Side-chain swaps in a minibinder against a Flavobacteriales DNA methyltransferase

The starting design was a 71-residue minibinder with three helices, the third lying along a hydrophobic surface of its target, a DNA (cytosine-5-)-methyltransferase from Flavobacteriales, or possibly one domain of it. Every structure and outcome here was computed, and none was measured in an experiment.

The target sequence: MFKSFREKQAQIIENTDPDRIYIENIRSFFNIPTRWAKFLCKLAVRQGIFRKKFAVECKNENCNRIIKVYDNEEEIPTDLSCLTCELEGQTDFSFKTKDLNIVEYYQYIENGNTKTS

The starting binder: DEAALARAFPAMLQPSYIEADMAEMMAEAEAAGEEEEADEENDIMLSLEEVSSLLRSFQPFVLRLMRKKNQ

Here is the predicted structure of the unmutated complex.
Amino acid sequence: MFKSFREKQAQIIENTDPDRIYIENIRSFFNIPTRWAKFLCKLAVRQGIFRKKFAVECKNENCNRIIKVYDNEEEIPTDLSCLTCELEGQTDFSFKTKDLNIVEYYQYIENGNTKTS
Amino acid sequence: DEAALARAFPAMLQPSYIEADMAEMMAEAEAAGEEEEADEENDIMLSLEEVSSLLRSFQPFVLRLMRKKNQ
């Protein structure tokens, strides 16, 4: 069972959205530990090549939608309500953020939008 | 615009910037308990030379994403 290393990398790139770059994409592309994939992303953000995003996911099994995306970890409130679940009449639609899955992802910044932020 | 990105990446990969950033970030990870992820691959330690090689490989990855976004 062989897979061309380049063929696997090409498929990972094809499946990677430049506006939603996940740690798994980078970890798999380079076949490195997660902390080193995080290191690459942190450096890219520091250099202004990536922008970090925080997507908070609903934990209801029938939903799993992104409740909201934040630019800064400090902006994430301690409690969040899933509007979709609330409108659908779900019993549980308000959660403590610590109980939710927060997915970090990155966006490729095309140009010299290199402001300190 | 590949030329602008290529110019930015050489600065990112310069040894003085890489060493300072890497040491700071590694110290942070050690303080936070770098093994908290409990991933079988997390026990792999990379030397400074291996990290530098990784950074050079990162540039083509970003360039491929840039091309995809511009399509």

On helix 3, the binder's L54, L55, F58, F61 and V62 covered a patch that included the target's F30, L40 and F50, while the binder's K68 and K69 made polar contacts near the helix end. Helix 1 rested against the target's Q47, I49 and Y108, and acidic residues on helix 2 paired with the target's K42 and R46. Each candidate was made from the running best and compared with it.

The first candidate, D1S, gave a predicted gain and became the running best. Neither aspartate nor serine at the binder's N-terminus held a steady contact in this comparison. The binder's M45 newly touched the target's W36, but nothing at the swapped position explained the gain.

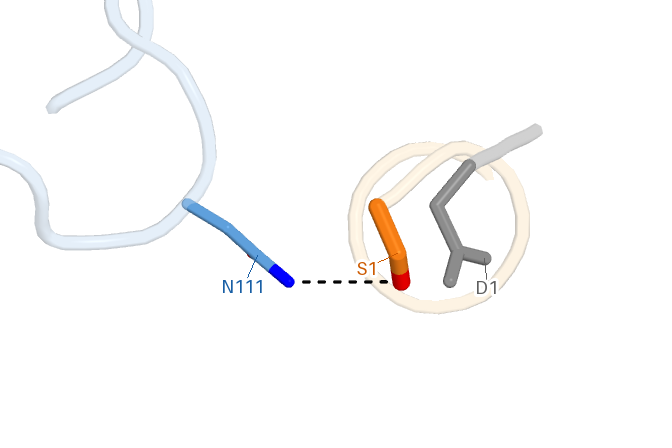
D1S is shown near the target's N111, with the old side chain gray, the new one orange and target residues blue. Here and below, any dashes link polar atoms that lie close in one sampled model; some don't hold up in repeat predictions, and the text doesn't count them.

L65I, on helix 3, left the prediction about where it was. Leucine had touched the target's T16 and I21; isoleucine kept T16 and exchanged I21 for I13, P18 and Y108. The site seemed to accept either aliphatic shape, and leucine stayed.

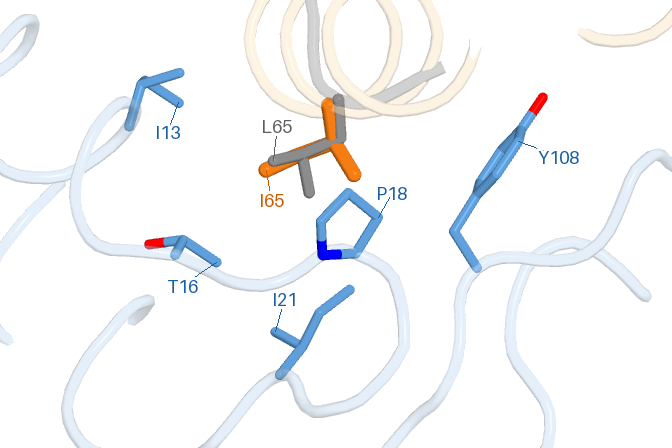
L65I is shown with the target's I13, T16, P18, I21 and Y108.

A38E made no appreciable difference and was set aside. This loop alanine had only grazed the target's R35, and glutamate formed no lasting contact despite its complementary charge.

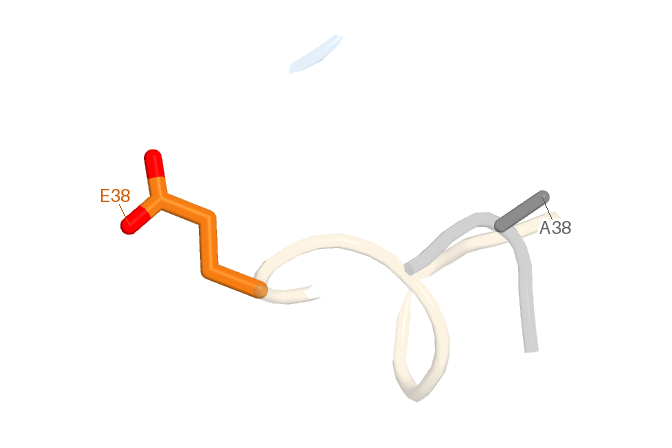
A38E is shown with the old binder laid onto the new pose and no target residue near enough to draw.

N42W/K69F brought a predicted loss and was dropped. The binder's loop residue N42 had lacked a steady partner, but K69 had touched the target's P18, formed a salt bridge with D19 and hydrogen-bonded to the backbone of Y108. A phenylalanine side chain could supply neither polar interaction. However, the candidate could not be placed reliably, and the tryptophan may also have contributed.

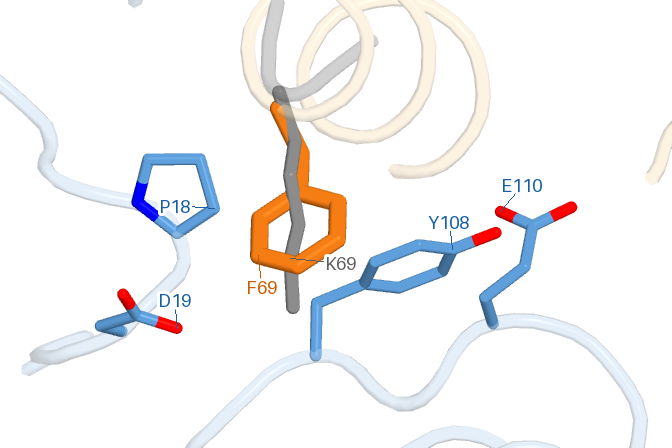
K69F is shown with the target's P18, D19, Y108 and E110.

With L46Y/V51T, the prediction held level. Tyrosine in the binder's loop kept leucine's contact with the target's W36 and added I32, while the more polar threonine on helix 3 kept the target's F39 but let go of W36. The effects may have cancelled or both been small, and neither swap was kept.

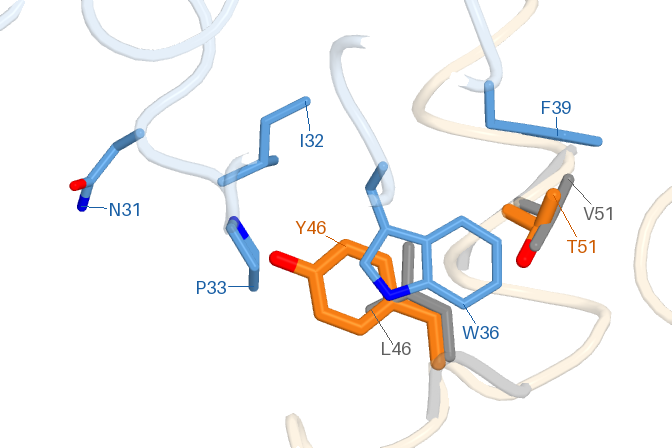
L46Y/V51T is shown with the target's N31, I32, P33, W36 and F39.

N70K came out about even, leaving the running best unchanged. Asparagine at the end of helix 3 had only brushed the target's E110, and lysine found no steady salt bridge there.

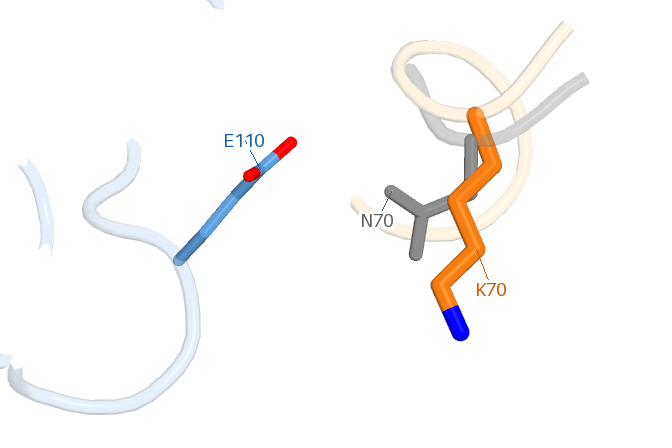
N70K is shown beside the target's E110.

L5I/D43R produced a predicted gain, and both swaps joined D1S in the running best. On helix 1, leucine had touched the target's I49 and Y108, whereas isoleucine touched only Y108. In the binder's loop, D43 had formed a salt bridge with the target's R35, and arginine had no steady partner. These lost contacts did not explain the improvement, and neither swap could be credited alone.

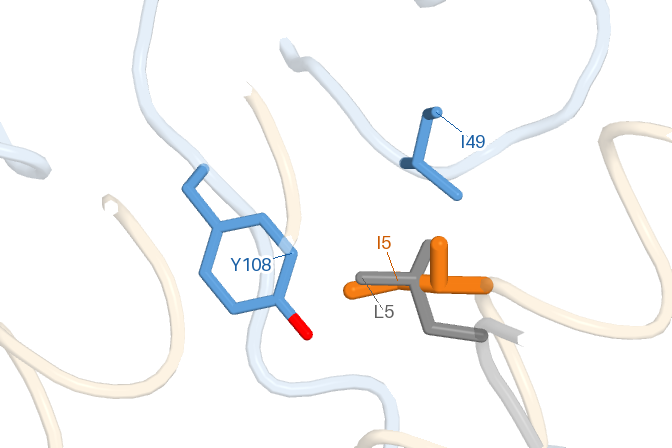
L5I is shown with the target's I49 and Y108.

V62M caused a large predicted loss and was rejected. Valine on helix 3 had sat against the target's F50 and Y108, and methionine touched these along with I49. Meanwhile, a backbone hydrogen bond that the binder's S1 had by then formed with the target's E110 disappeared. The longer side chain may have crowded a site suited to compact valine, disturbing its surroundings even as it reached another residue.

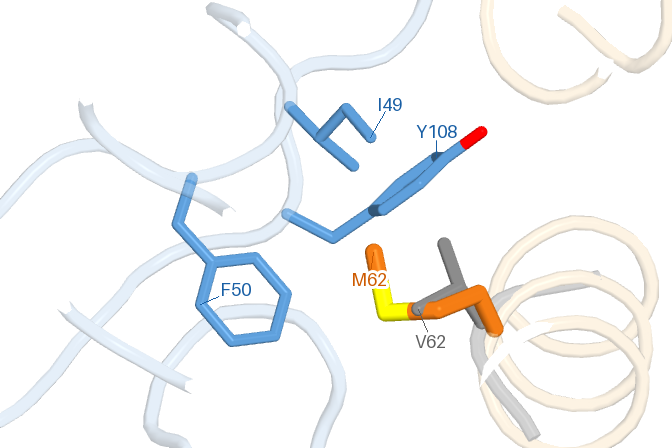
V62M is shown with the target's I49, F50 and Y108.

R64M, on helix 3, was neutral in the prediction. Methionine preserved arginine's packing against the target's I13 and also reached F29. The positive charge appeared dispensable, but the added hydrophobic contact brought no advantage, so arginine remained.

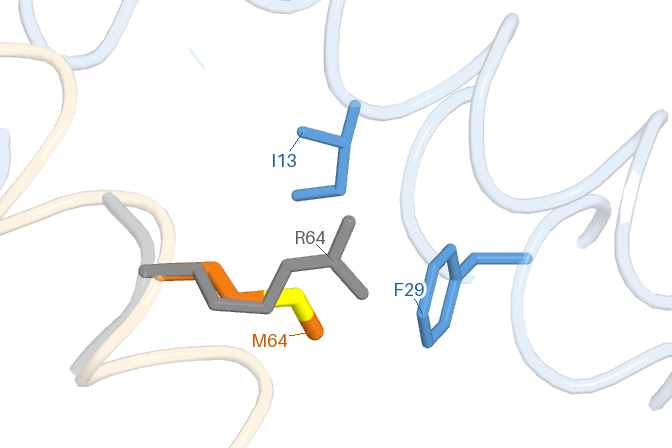
R64M is shown with the target's I13 and F29.

M66L/K68L led to a predicted loss and was not carried forward. At binder position 66, leucine touched the target's Y108 as methionine had. At position 68, lysine had hydrogen-bonded to the backbone of the target's I13, E14 and T16 and leaned on P18, whereas leucine merely touched I13. Those missing bonds were a plausible cause, although the swaps came together and the binder's S1 and L55 also lost contacts.

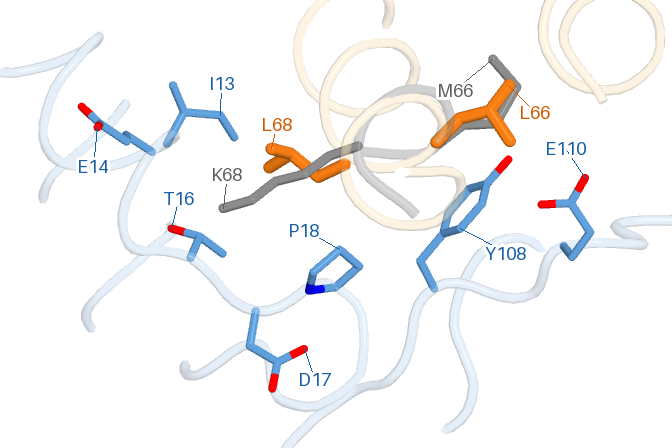
M66L/K68L is shown with the target's I13, E14, T16, D17, P18, Y108 and E110.

For N42W/L65Y, the result was a large predicted loss, and the pair was discarded. The binder's L65 had nestled against the target's I13, T16 and I21, where a bulky, hydroxyl-bearing ring might have fitted poorly. No dependable arrangement of the complex emerged to check that idea. N42W had also appeared in an earlier losing pair, so the blame could not be assigned to tyrosine alone.

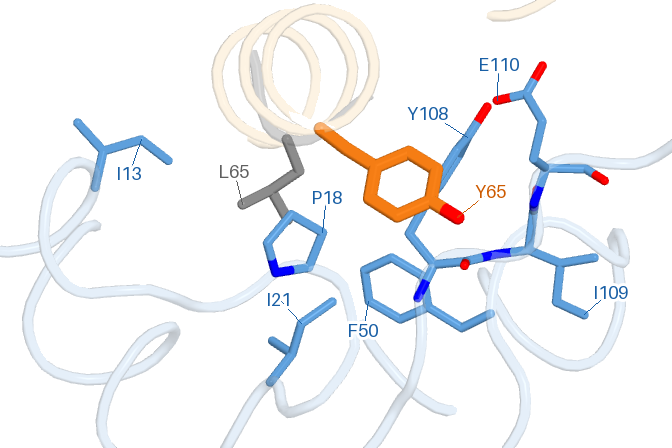
L65Y is laid onto the earlier design's pose, with the target's I13, P18, I21, F50, Y108, I109 and E110.

I44V yielded neither a predicted gain nor a loss. Isoleucine in the binder's loop had touched the target's P33; the smaller valine touched R35 and made a backbone hydrogen bond to W36. The loop seemed able to settle either way, and isoleucine was retained.

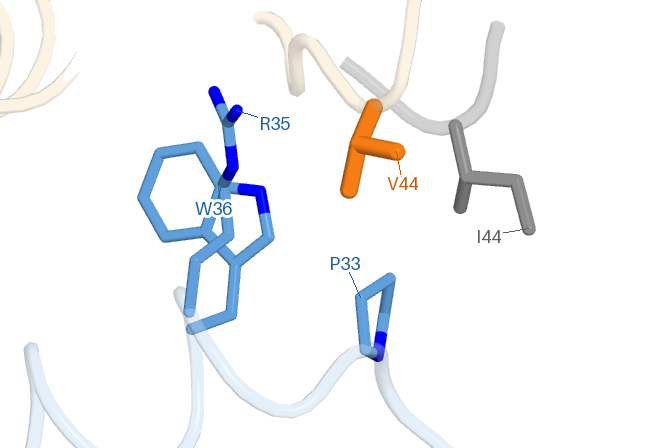
I44V is shown with the target's P33, R35 and W36.

R7A left the prediction essentially unchanged and was passed over. This arginine on helix 1 had only skimmed the target's T114 and S117, so alanine, with no steady contact, probably gave up little.

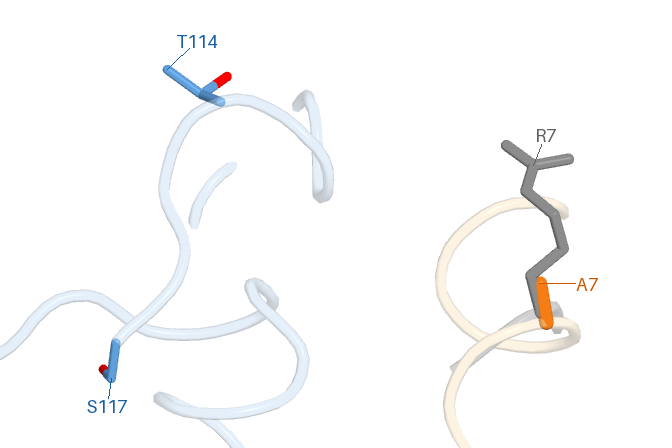
R7A is shown with the target's T114 and S117.

A11V delivered a large predicted gain and entered the running best. Alanine on helix 1 had scarcely reached the target's Q47, while valine packed against it. The added methyl groups plausibly filled a gap beside the glutamine, whose side chain offered nonpolar surface as well as a polar tip. The binder's N42 also gained a backbone hydrogen bond to the target's R35, but that bond had appeared in neutral candidates too, making it a less likely cause.

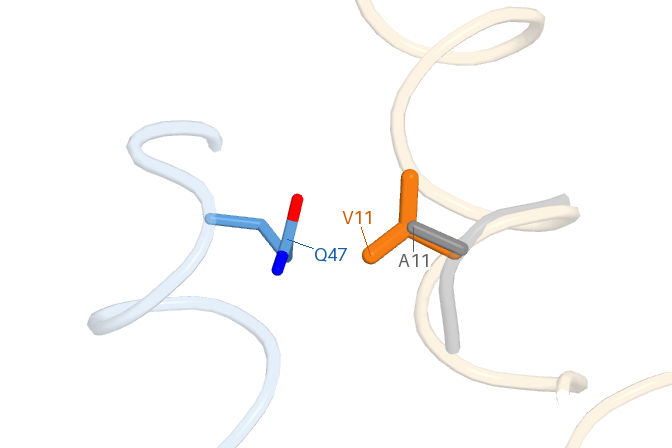
A11V is shown beside the target's Q47.

E37Y/V62M suffered a large predicted loss, so the running best stood. The binder's loop residue E37 had hardly met the target's R35, while V62 had rested on the target's F50 and Y108. The new complex was too uncertain for its contacts to be read. Since V62M alone had been very costly, it could account for this result, leaving the effect of E37Y unknown.

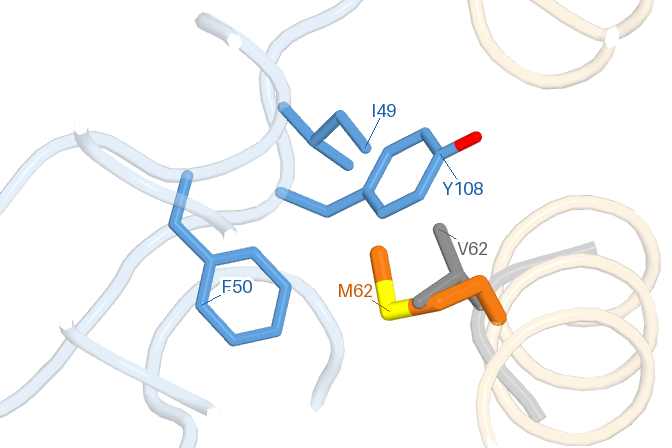
V62M is shown among the target's I49, F50 and Y108.

E41Y/S57V registered a large predicted loss and was left behind. The binder's E41 had sat in the loop at the fringe of the target's P33, and S57 on helix 3 had touched the target's F30. Either larger side chain might have been hard to accommodate, but without a trustworthy pose or separate swaps, the cause stayed unresolved.

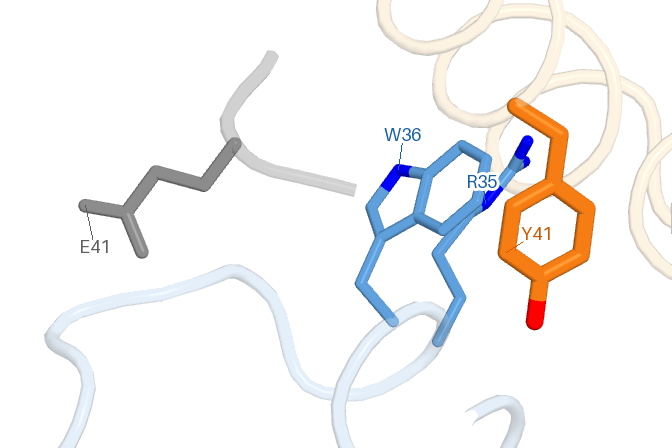
E41Y is laid onto the earlier design's pose, with the target's R35 and W36.

K68F ended in a large predicted loss, and lysine was kept. Its amino group had donated hydrogen bonds to the backbone of the target's I13, E14 and T16, where a helix gave way to a loop. A phenyl ring could not do that, and the candidate had no reliable placement. Together with the loss for M66L/K68L, this suggested that the site needed a long hydrogen-bond donor.

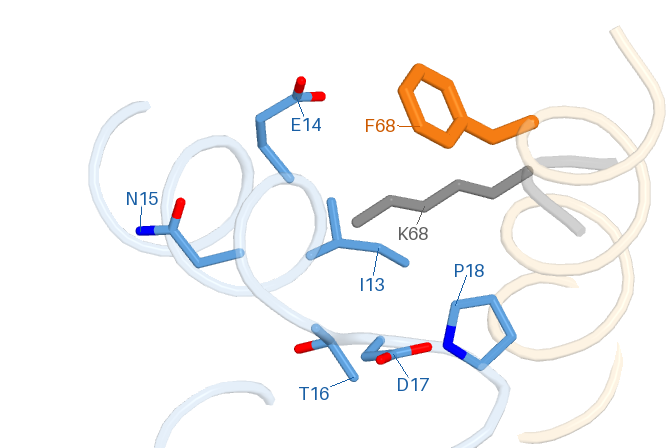
K68F is laid onto the earlier design's pose, with the target's I13, E14, N15, T16, D17 and P18.

The best design overall carried D1S/L5I/A11V/D43R, with a large predicted gain over the start and a confidently modelled interface.

Its sequence: SEAAIARAFPVMLQPSYIEADMAEMMAEAEAAGEEEEADEENRIMLSLEEVSSLLRSFQPFVLRLMRKKNQ

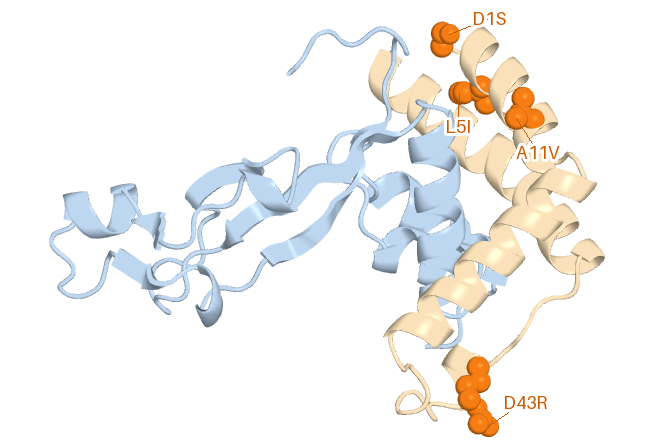
The whole final complex is shown with the target pale blue, the binder pale orange and the side chains of D1S/L5I/A11V/D43R as orange spheres.

For this target, the predictions favored a hydrophobic face on helix 3, with the binder's L54, L55, F58 and F61 covering the surface around the target's F30, L40 and F50, although those binder positions were never varied. Further along that helix, they favored compact valine at 62, leucine or isoleucine at 65, and lysine at 68 to bond with the target's backbone. Lysine at binder position 69, facing the target's D19, had less direct support.

Around that core, the predictions favored valine at binder position 11 against the target's Q47, serine at position 1, and L5I/D43R as a pair. The binder's acidic D21, E24 and E28, also unvaried, complemented the target's K42 and R46. Single charge swaps at glancing contacts offered no predicted benefit. The changes to avoid were methionine at binder position 62, a hydrophobic replacement for lysine at 68 and, with the individual causes unsettled, the pairs N42W/K69F, N42W/L65Y and E41Y/S57V.